Substitutions in a minibinder against a Streptomyces cold shock domain-containing protein

The target was a cold shock domain-containing protein from Streptomyces, possibly just one domain of it.

Target sequence: MVSGRVVRFDGARGYGFIAPEHGGEDVFLHVNDMLIPESYVHTGTAVEFEIEDGDRGLKASSVRLAEGPDGKPLTPPRPLSASASGAADDDTLCDVLSSAEYTRDVTDVLLESAPSLTGAQILQIRRGLLQFAKNHGWTEG

Starting minibinder: SPPDFRFALPRDVRVADVAGIDVTADYVDRNGRPHTIRFSGRKRLRRNAQGRLIYDAPPDMSYRALRELWYAHDEARPPTFTIRVRYKRR

Modelled complex:
């Protein structure tokens, strides 16, 4: 169990870094390794965590709010509303695939999800899905 | 904020013609030593709200390298990104 403070965090990207209280290199933090909602985390948030050694280096796990001597959080949990905080910035991205890539990926999904389908049913379904994707601009080429 | 690993491609690039994207990130660490990180991929092509084709690169690097890129960016030593589009054979 290690204590530290968040020194970098980007909620849109879902990662950041924690400065350990006792020094050393800043430790990587990903939202998937948090036991608290990511909206509670910002620069300056006091946290407690475990350090794991992975292929890409040291990362934090089981991240939660640090507690004071009275058992209450040192950084009061004040969740930010992600939908109200201006998250509608114009960096929304939509995947785009070639028609061949889309067709291949959809075929794989159908085979894995519904193996009882006949080949004829798969061809019919994916034809409709490809047209639907083209109409929405999800495929090009 | 971290450096943006989302790279706008030239407007004349067509998705069906792309074989791959190669990116080189060059930065100088806090000790003045230069570093180069390379990554590539194809499945990270996306369009933004303005219709611009974007290569949304996953950062395939150590957490230390990612930290150094982020801190260099914050300290007004922005990394230099070089983007190379590889096209399919005709």
């Amino acid at each position: 169990m290690v204590s530290g403070r968040v020194v970098r965090f980007d909620g849109a990207r879902g990662y950041g870094f924690i400065a350990p209280e006792h020094g050393g290199e800043d430790v990587f933090l990903h939202v998937n390794d948090m036991l608290i909602p990511e909206s509670y985390v910002h620069t300056g948030t006091a946290v407690e965590f475990e350090i794991e050694d992975g292929d890409r280096g040291l990362k934090a796990s089981s991240v939660r709010l640090a507690e004071g001597p009275d058992g209450k959080p040192l950084t009061p949990p004040r969740p930010l509303s992600a939908s109200a905080s201006g998250a509608a910035d114009d960096d929304t991205l939509c995947d785009v695939l070639s028609s061949a890539e889309y067709t291949r990926d959809v075929t794989d999904v159908l085979l894995e999800s519904a193996p009882s389908l006949t080949g004829a049913q798969i061809l019919q379904i994916r034809r409709g899905l490809l047209q639907f994707a083209k109409n929405h601009g999800w495929t090009e080429g | 904020s971290p450096p943006d690993f989302r790279f706008a491609l030239p407007r004349d690039v067509r998705v069906a013609d792309v074989a791959g994207i190669d990116v080189t990130a060059d930065y100088v660490d806090r000790n003045g030593r230069p570093h180069t990180i390379r990554f590539s991929g194809r499945k990270r092509l996306r369009r933004n709200a303005q219709g611009r084709l974007i290569y949304d690169a996953p950062p395939d690097m150590s957490y230390r390298a990612l930290r150094e890129l982020w801190y260099a960016h914050d300290e007004a030593r922005p990394p230099t990104f070089t983007i190379r589009v590889r096209y399919k054979r005709r």

All structures and binding effects described here were predicted, not measured.

The first step was Arg46Val/Met61Asp. The binder's strand residue Arg46 lay against target Leu93, Cys94 and Asp95, forming a salt bridge with the aspartate, while its loop residue Met61 made a backbone hydrogen bond to target Arg56. In silico, the pair lowered affinity sharply, and the starting design remained the template. No reliable complex emerged. Valine cannot form that salt bridge, which may have mattered, but the aspartate could also have been responsible.

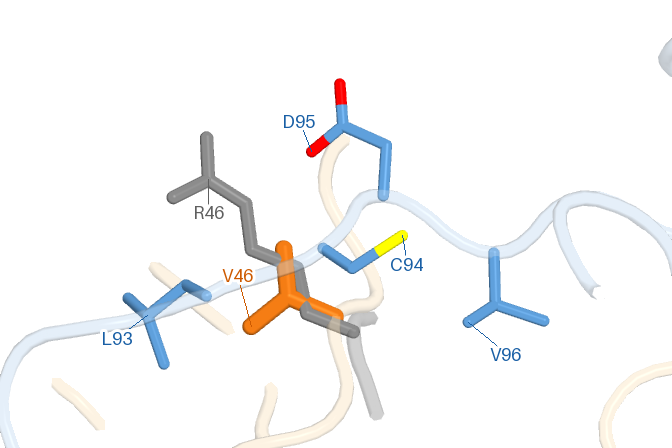
Arg46Val beside target Leu93, Cys94 and Asp95, with the old side chain gray, the new one orange and target residues blue. Each close-up shows one of several predicted models, with close polar atoms joined by dashes; the description keeps to bonds found in a majority of the models.

Next came Ser62Asp/Trp70Phe. Binder Ser62, in a loop, only grazed target Arg56, whereas Trp70, on the first helix, covered target Arg8, Phe9, Asp10, Tyr15, Gly16 and Phe17. What this produced was much weaker predicted binding, with no dependable pose. A smaller ring might have covered that patch poorly, though the added charge was not tested separately.

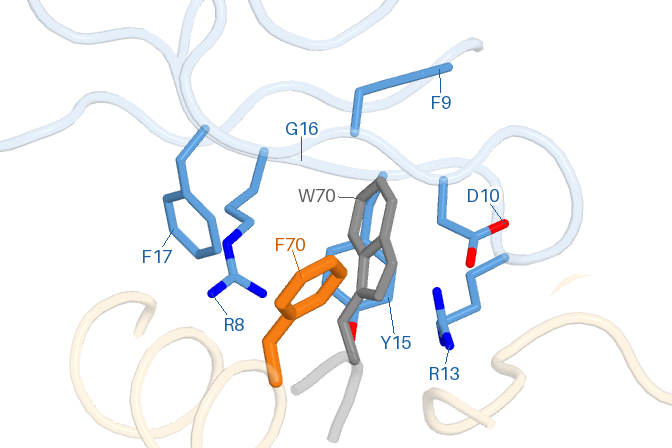
Trp70Phe with target Arg8, Tyr15 and Phe17.

Tyr63Gln/Leu66Phe changed the same binder helix. Tyr63 nestled among target Phe28 and Arg56 through Lys59, its backbone hydrogen-bonded to that of Arg56, and Leu66 touched target Tyr15 and Phe28. What the pair did, basically, was cut modelled binding severely. The binder could not be placed with confidence, perhaps because one ring was lost, another crowded its neighbors, or both.

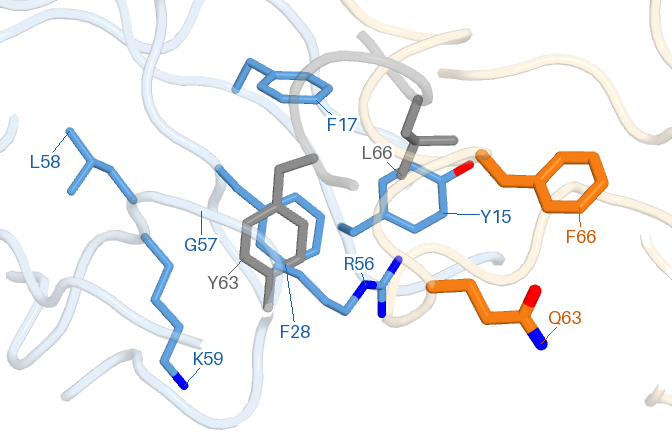
Tyr63Gln/Leu66Phe laid onto the earlier pose, near target Tyr15, Phe28 and Arg56.

Asn48Leu/Trp70Thr altered a binder strand residue that brushed target Thr92 and Leu93, along with the tryptophan over the Tyr15 and Phe17 patch. The predicted complex seemed far more loosely bound and had no trustworthy geometry. Tryptophan's broad contact made its loss the likelier cause, though this was not isolated.

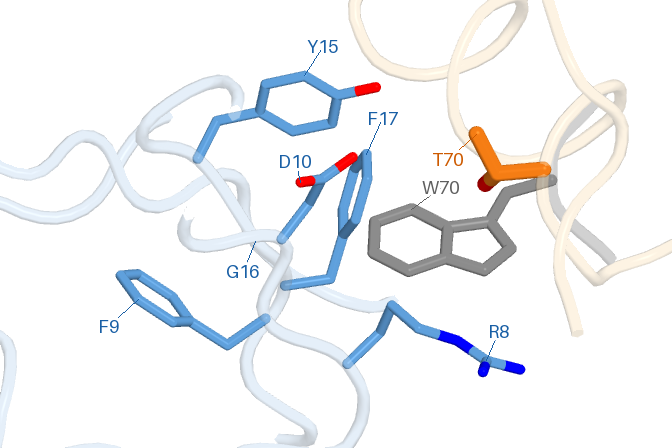
Trp70Thr with target Arg8, Tyr15 and Phe17.

Arg6Lys/Arg47Asn replaced arginines on the binder's strands. Arg6 bonded to the side chain and backbone of target Asp91, touched Leu93 and sat near the like-charged Arg13. Arg47 paired its backbone with target Cys94 and formed a salt bridge with Glu140. The computation made this a far looser binder than the template, without a credible pose. Lysine keeps the charge but offers fewer hydrogen bonds, and asparagine is short and neutral, so either could have weakened the hold on these acidic loops.

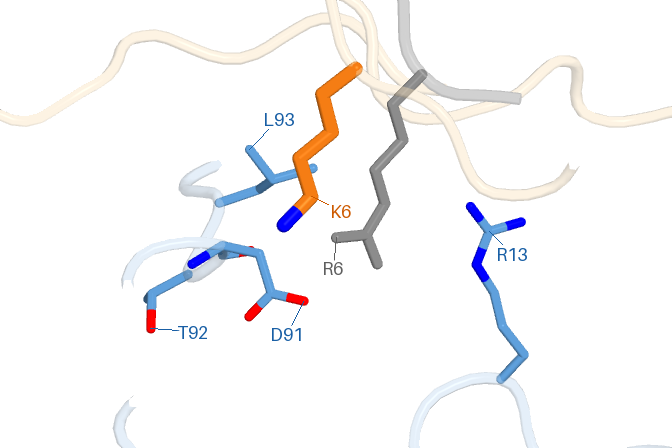
Arg6Lys laid onto the earlier pose, near target Arg13, Asp91 and Leu93.

In Pro2Arg/Trp70Phe, both of the original binder residues touched target Asp10 and Tyr15, the proline from the N-terminal loop. In silico, affinity fell steeply, and no convincing arrangement was found. Phenylalanine had now accompanied a large loss with different partners, which cast suspicion on it in this template.

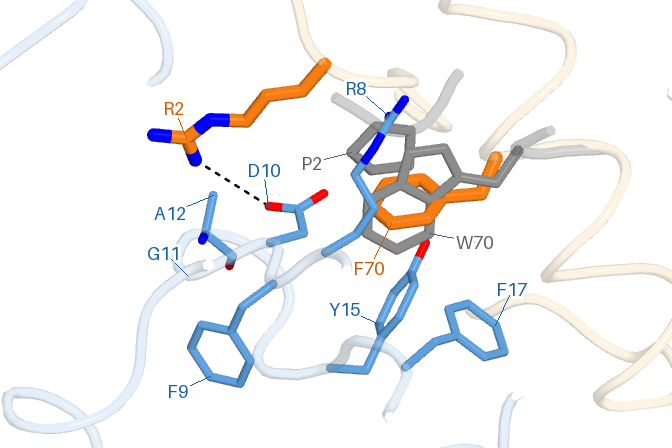
Pro2Arg/Trp70Phe with target Asp10, Tyr15 and Phe17.

Tyr63His changed only the binder ring lodged between target Phe28 and the Arg56 loop. The result was much weaker predicted binding, again with an uncertain pose. Histidine could in principle keep the backbone hydrogen bond, so its smaller, more polar ring was probably the problem.

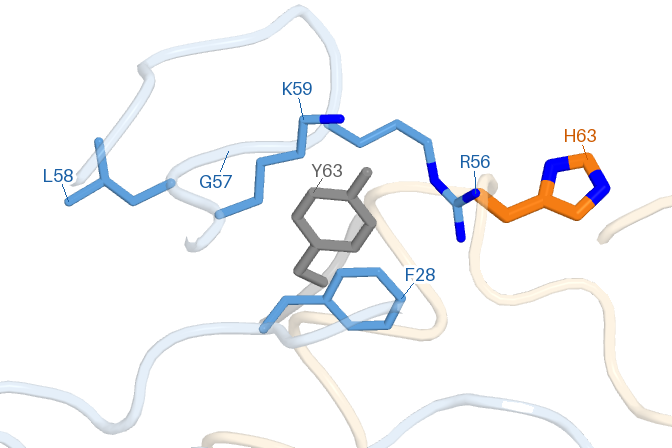
Tyr63His laid onto the earlier pose, near target Phe28 and Arg56 through Lys59.

Phe5Leu/Arg42Gln involved the binder's loops, where Phe5 skimmed target Arg13 and Tyr15 and Arg42 formed a salt bridge with target Glu101. What it did, basically, was leave computed binding about as it was, and the template stayed. Neither new residue kept a consistent contact, suggesting that this salt bridge contributed little, as is common when water competes for the charges.

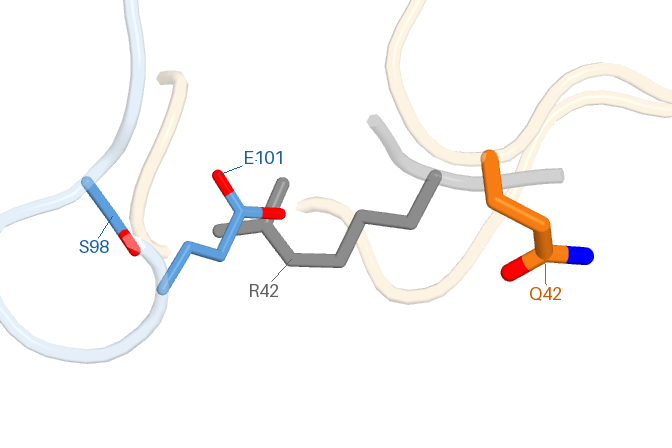
Arg42Gln with target Ser98 and Glu101.

Ile54Leu/Tyr63Glu combined a binder strand position at the fringe of target Leu93 with the tyrosine beside target Phe28. The modelled complex seemed far more loosely bound, and its geometry was unreliable. Glutamate might have been expected to suit target Arg56 and Lys59, but the result fitted the idea that this site needed a large ring more than a complementary charge.

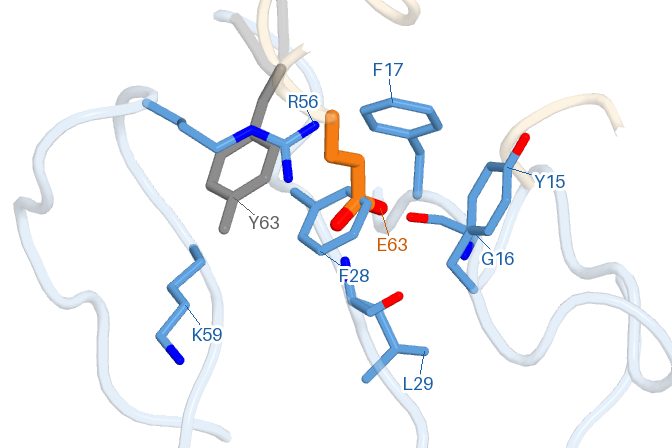
Tyr63Glu laid onto the earlier pose, near target Phe28, Arg56 and Lys59.

Trp70Tyr exchanged the binder's indole over target Tyr15, Gly16 and Phe17 for a phenol. This alone gave a far looser binder in the prediction, with no well-defined pose. Aromatic character was apparently not enough to stand in for tryptophan in the starting design.

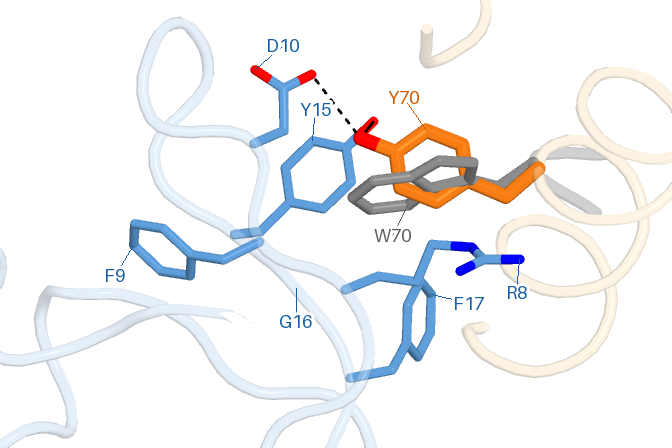
Trp70Tyr with target Arg8, Tyr15 and Phe17.

Tyr71Ile changed the next residue along the binder helix, which leaned on target Arg8 and hydrogen-bonded to Asp26. In silico, it raised affinity, and the variant became the template. Isoleucine made only light contact with Arg8, while binder Arg67 switched its salt bridge from target Glu25 to Asp26. Removing the tyrosine may have freed Asp26 for a charged partner, although a change of contacts does not establish the cause.

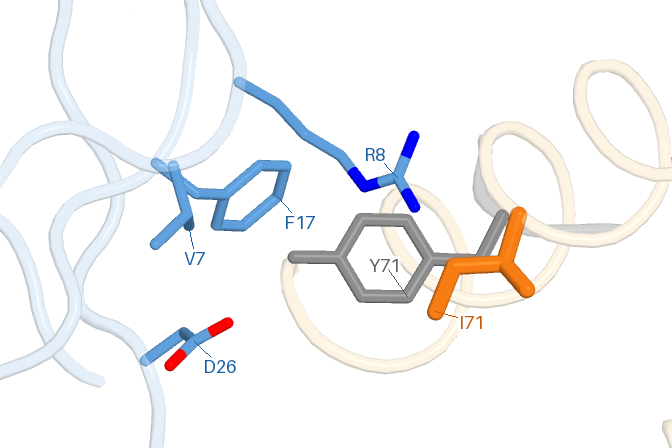
Tyr71Ile with target Arg8, Phe17 and Asp26.

Ser62Asp/Trp70Phe was then tried on this template, again replacing the binder serine at the edge of target Arg56 and the tryptophan over Tyr15 and Phe17. What it produced was much weaker predicted binding and no secure placement. Ile71 evidently did not compensate for the pair.

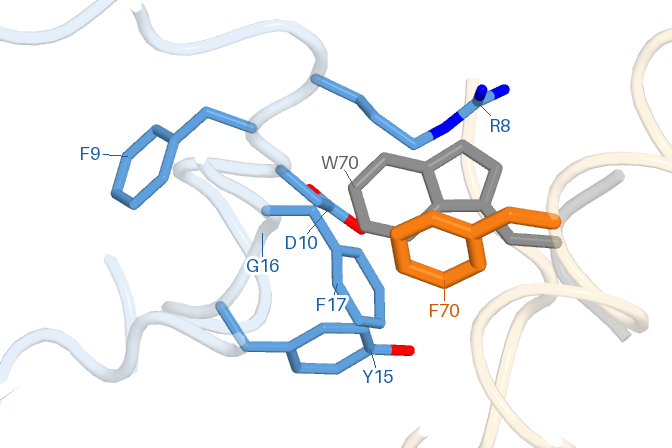
Trp70Phe with target Asp10, Tyr15 and Phe17.

Pro59Ala/Leu66Ile followed. The binder's loop residue Pro59 made a backbone hydrogen bond to target Arg56, and Leu66 by now touched target Tyr15, Phe17 and Phe28. What the pair did, basically, was boost predicted binding, and both substitutions were carried forward. Ala59 hardly reached Arg56, and Ile66 kept Tyr15 and Phe17 but left Phe28. Elsewhere, binder Arg44 gained a salt bridge with target Asp95, and binder Arg6 moved away from target Arg13, while Pro2 lost its contacts. The local losses did not explain the gain, which may have reflected a wider resettling of the binder.

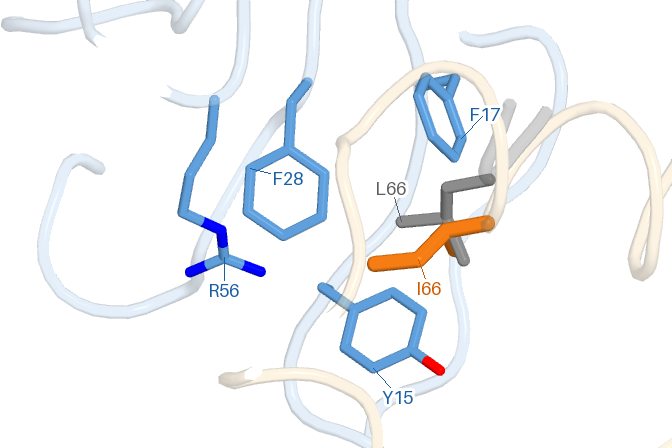
Leu66Ile with target Tyr15, Phe17 and Phe28.

Leu45Thr altered a binder strand residue whose backbone was hydrogen-bonded to that of target Val96. The modelled complex seemed about as tightly bound, and the substitution was not kept. Threonine preserved the bond, as one would expect of a strand-friendly residue where the contact runs through the main chain.

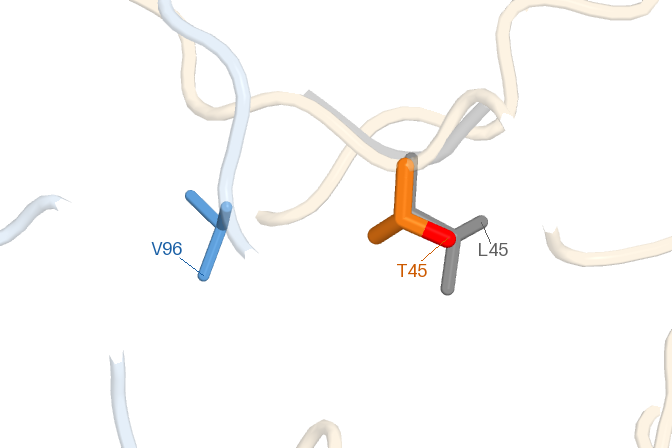
Leu45Thr with target Val96.

Trp70Gln returned to the binder tryptophan, which now touched target Arg13 as well as its earlier patch. The prediction made the binder neither appreciably tighter nor looser, and tryptophan was retained. Glutamine reached only target Arg8 and Phe17, while binder Asp4 and Arg6 made new contacts with target Arg13. The contacts did not explain such tolerance after the earlier losses. Perhaps the improved template depended less on this position, or glutamine suited it in a way the other replacements had not.

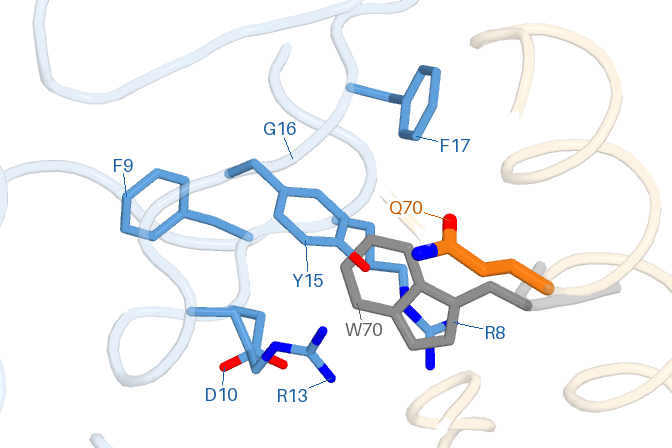
Trp70Gln with target Arg8, Arg13, Tyr15 and Phe17.

Ile21Val/Pro58Val paired a binder strand residue that had no persistent target contact with a loop proline that rested on target Tyr15 and made a backbone hydrogen bond to Arg56. In silico, affinity dropped sharply. Val58 kept the hydrogen bond but lost Tyr15, and the binder's Pro3 and Arg6 lost bonds to target Arg13 and Asp90, respectively. Shortening Ile21 might have disturbed the binder's own packing, but the two effects were not separated.

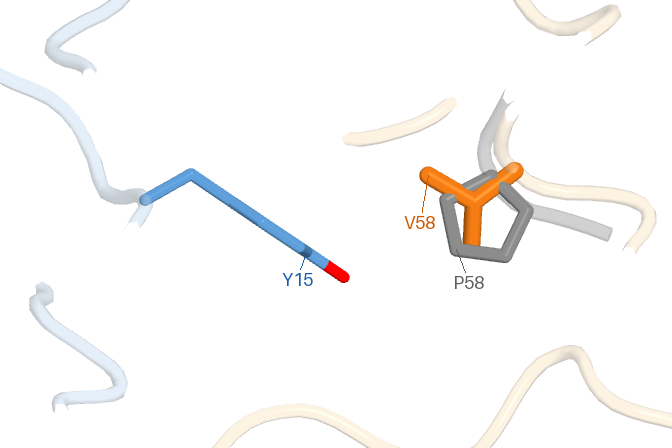
Pro58Val with target Tyr15.

Arg67Ala truncated the binder helix residue that lay on target Phe17 and formed the salt bridge with Asp26. What it produced was essentially unaltered predicted binding, so the template stood. Alanine still touched Phe17, and the binder's N-terminus picked up contacts with target Asp10. The Asp26 bridge thus looked dispensable here, which weakened it as an explanation for the gain from Tyr71Ile.

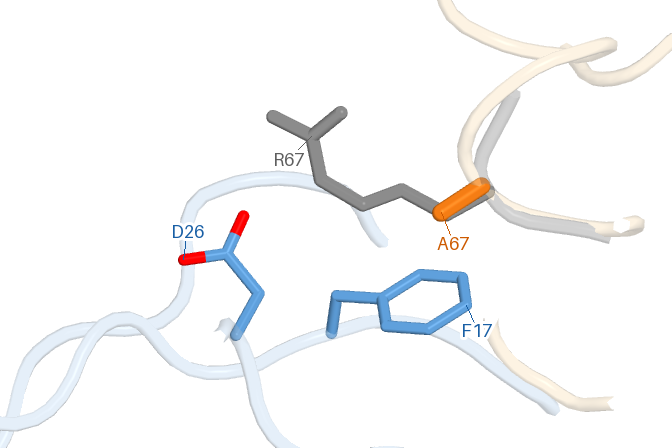
Arg67Ala with target Phe17 and Asp26.

Pro58Val/Asp74Glu again changed the binder proline beside target Tyr15 and Arg56, this time with a helix aspartate that no longer held a steady contact. What the pair did, basically, was strengthen computed binding, and it entered the template. Val58 kept both of proline's contacts, Glu74 formed a salt bridge with target Arg8, and binder Pro2 returned to target Asp10 and Tyr15. Glutamate's longer reach may have helped, though neither substitution was tested alone. Valine was clearly tolerable in this setting, which pointed to Ile21Val, or its combination with Val58, for the earlier loss.

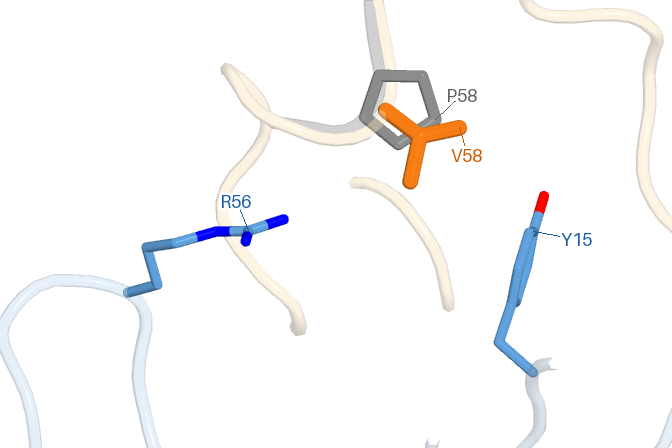
Pro58Val with target Tyr15 and Arg56.

Asp4Arg/Glu74Asp changed binder acids that formed salt bridges with target Arg13 and Arg8, respectively. The predicted complex seemed more loosely bound, and the pair was not adopted. Arg4 paired with target Asp89 instead, and Asp74 still reached Arg8. Trading away the Arg13 bridge, or holding Arg8 with a shorter side chain, might have accounted for the loss.

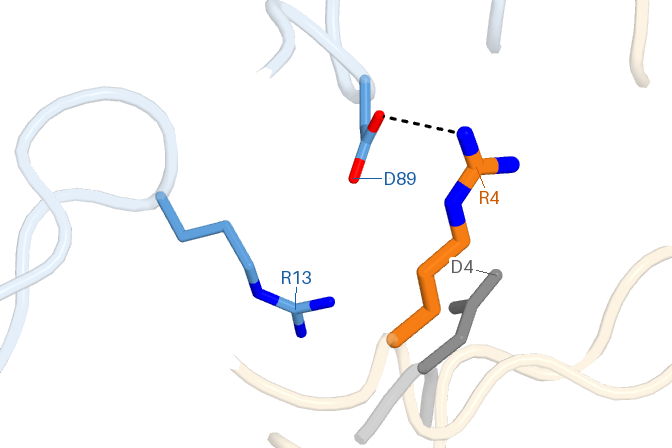
Asp4Arg with target Arg13 and Asp89.

The best design overall carried Pro58Val/Pro59Ala/Leu66Ile/Tyr71Ile/Asp74Glu. It was predicted to bind far better than the start, with a confidently modelled interface.

Final sequence: SPPDFRFALPRDVRVADVAGIDVTADYVDRNGRPHTIRFSGRKRLRRNAQGRLIYDAVADMSYRAIRELWIAHEEARPPTFTIRVRYKRR

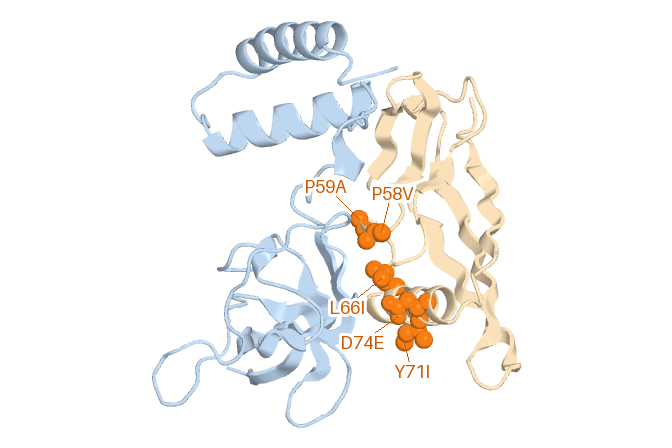
The final complex, with the target pale blue, the binder pale orange and the side chains that differ from the start as orange spheres.

The predictions favored a binder that held two regions of this target. On the aromatic face, they favored tyrosine at binder position 63, between target Phe28 and the Arg56 loop; every variant with histidine, glutamine or glutamate there fared badly. Tryptophan at 70 was the safest cover for target Tyr15 and Phe17. Phenylalanine, tyrosine and threonine there accompanied large losses, although glutamine was tolerated in a later template. Around these, the best design used compact aliphatic side chains at 58, 66 and 71, with Ile71 the only gain shown in isolation, and acids at 4 and 74 facing target Arg13 and Arg8.

Along the target's acidic loops, the predictions favored backbone pairing from binder positions 45 and 47 to target Val96 and Cys94, with Arg46 and Arg47 reaching target Asp95 and Glu140. Replacing those arginines, or shortening Ile21, looked risky, though each was tested only in a pair. The salt bridges from binder positions 42 and 67 and the leucine side chain at 45 could each be given up with little predicted effect.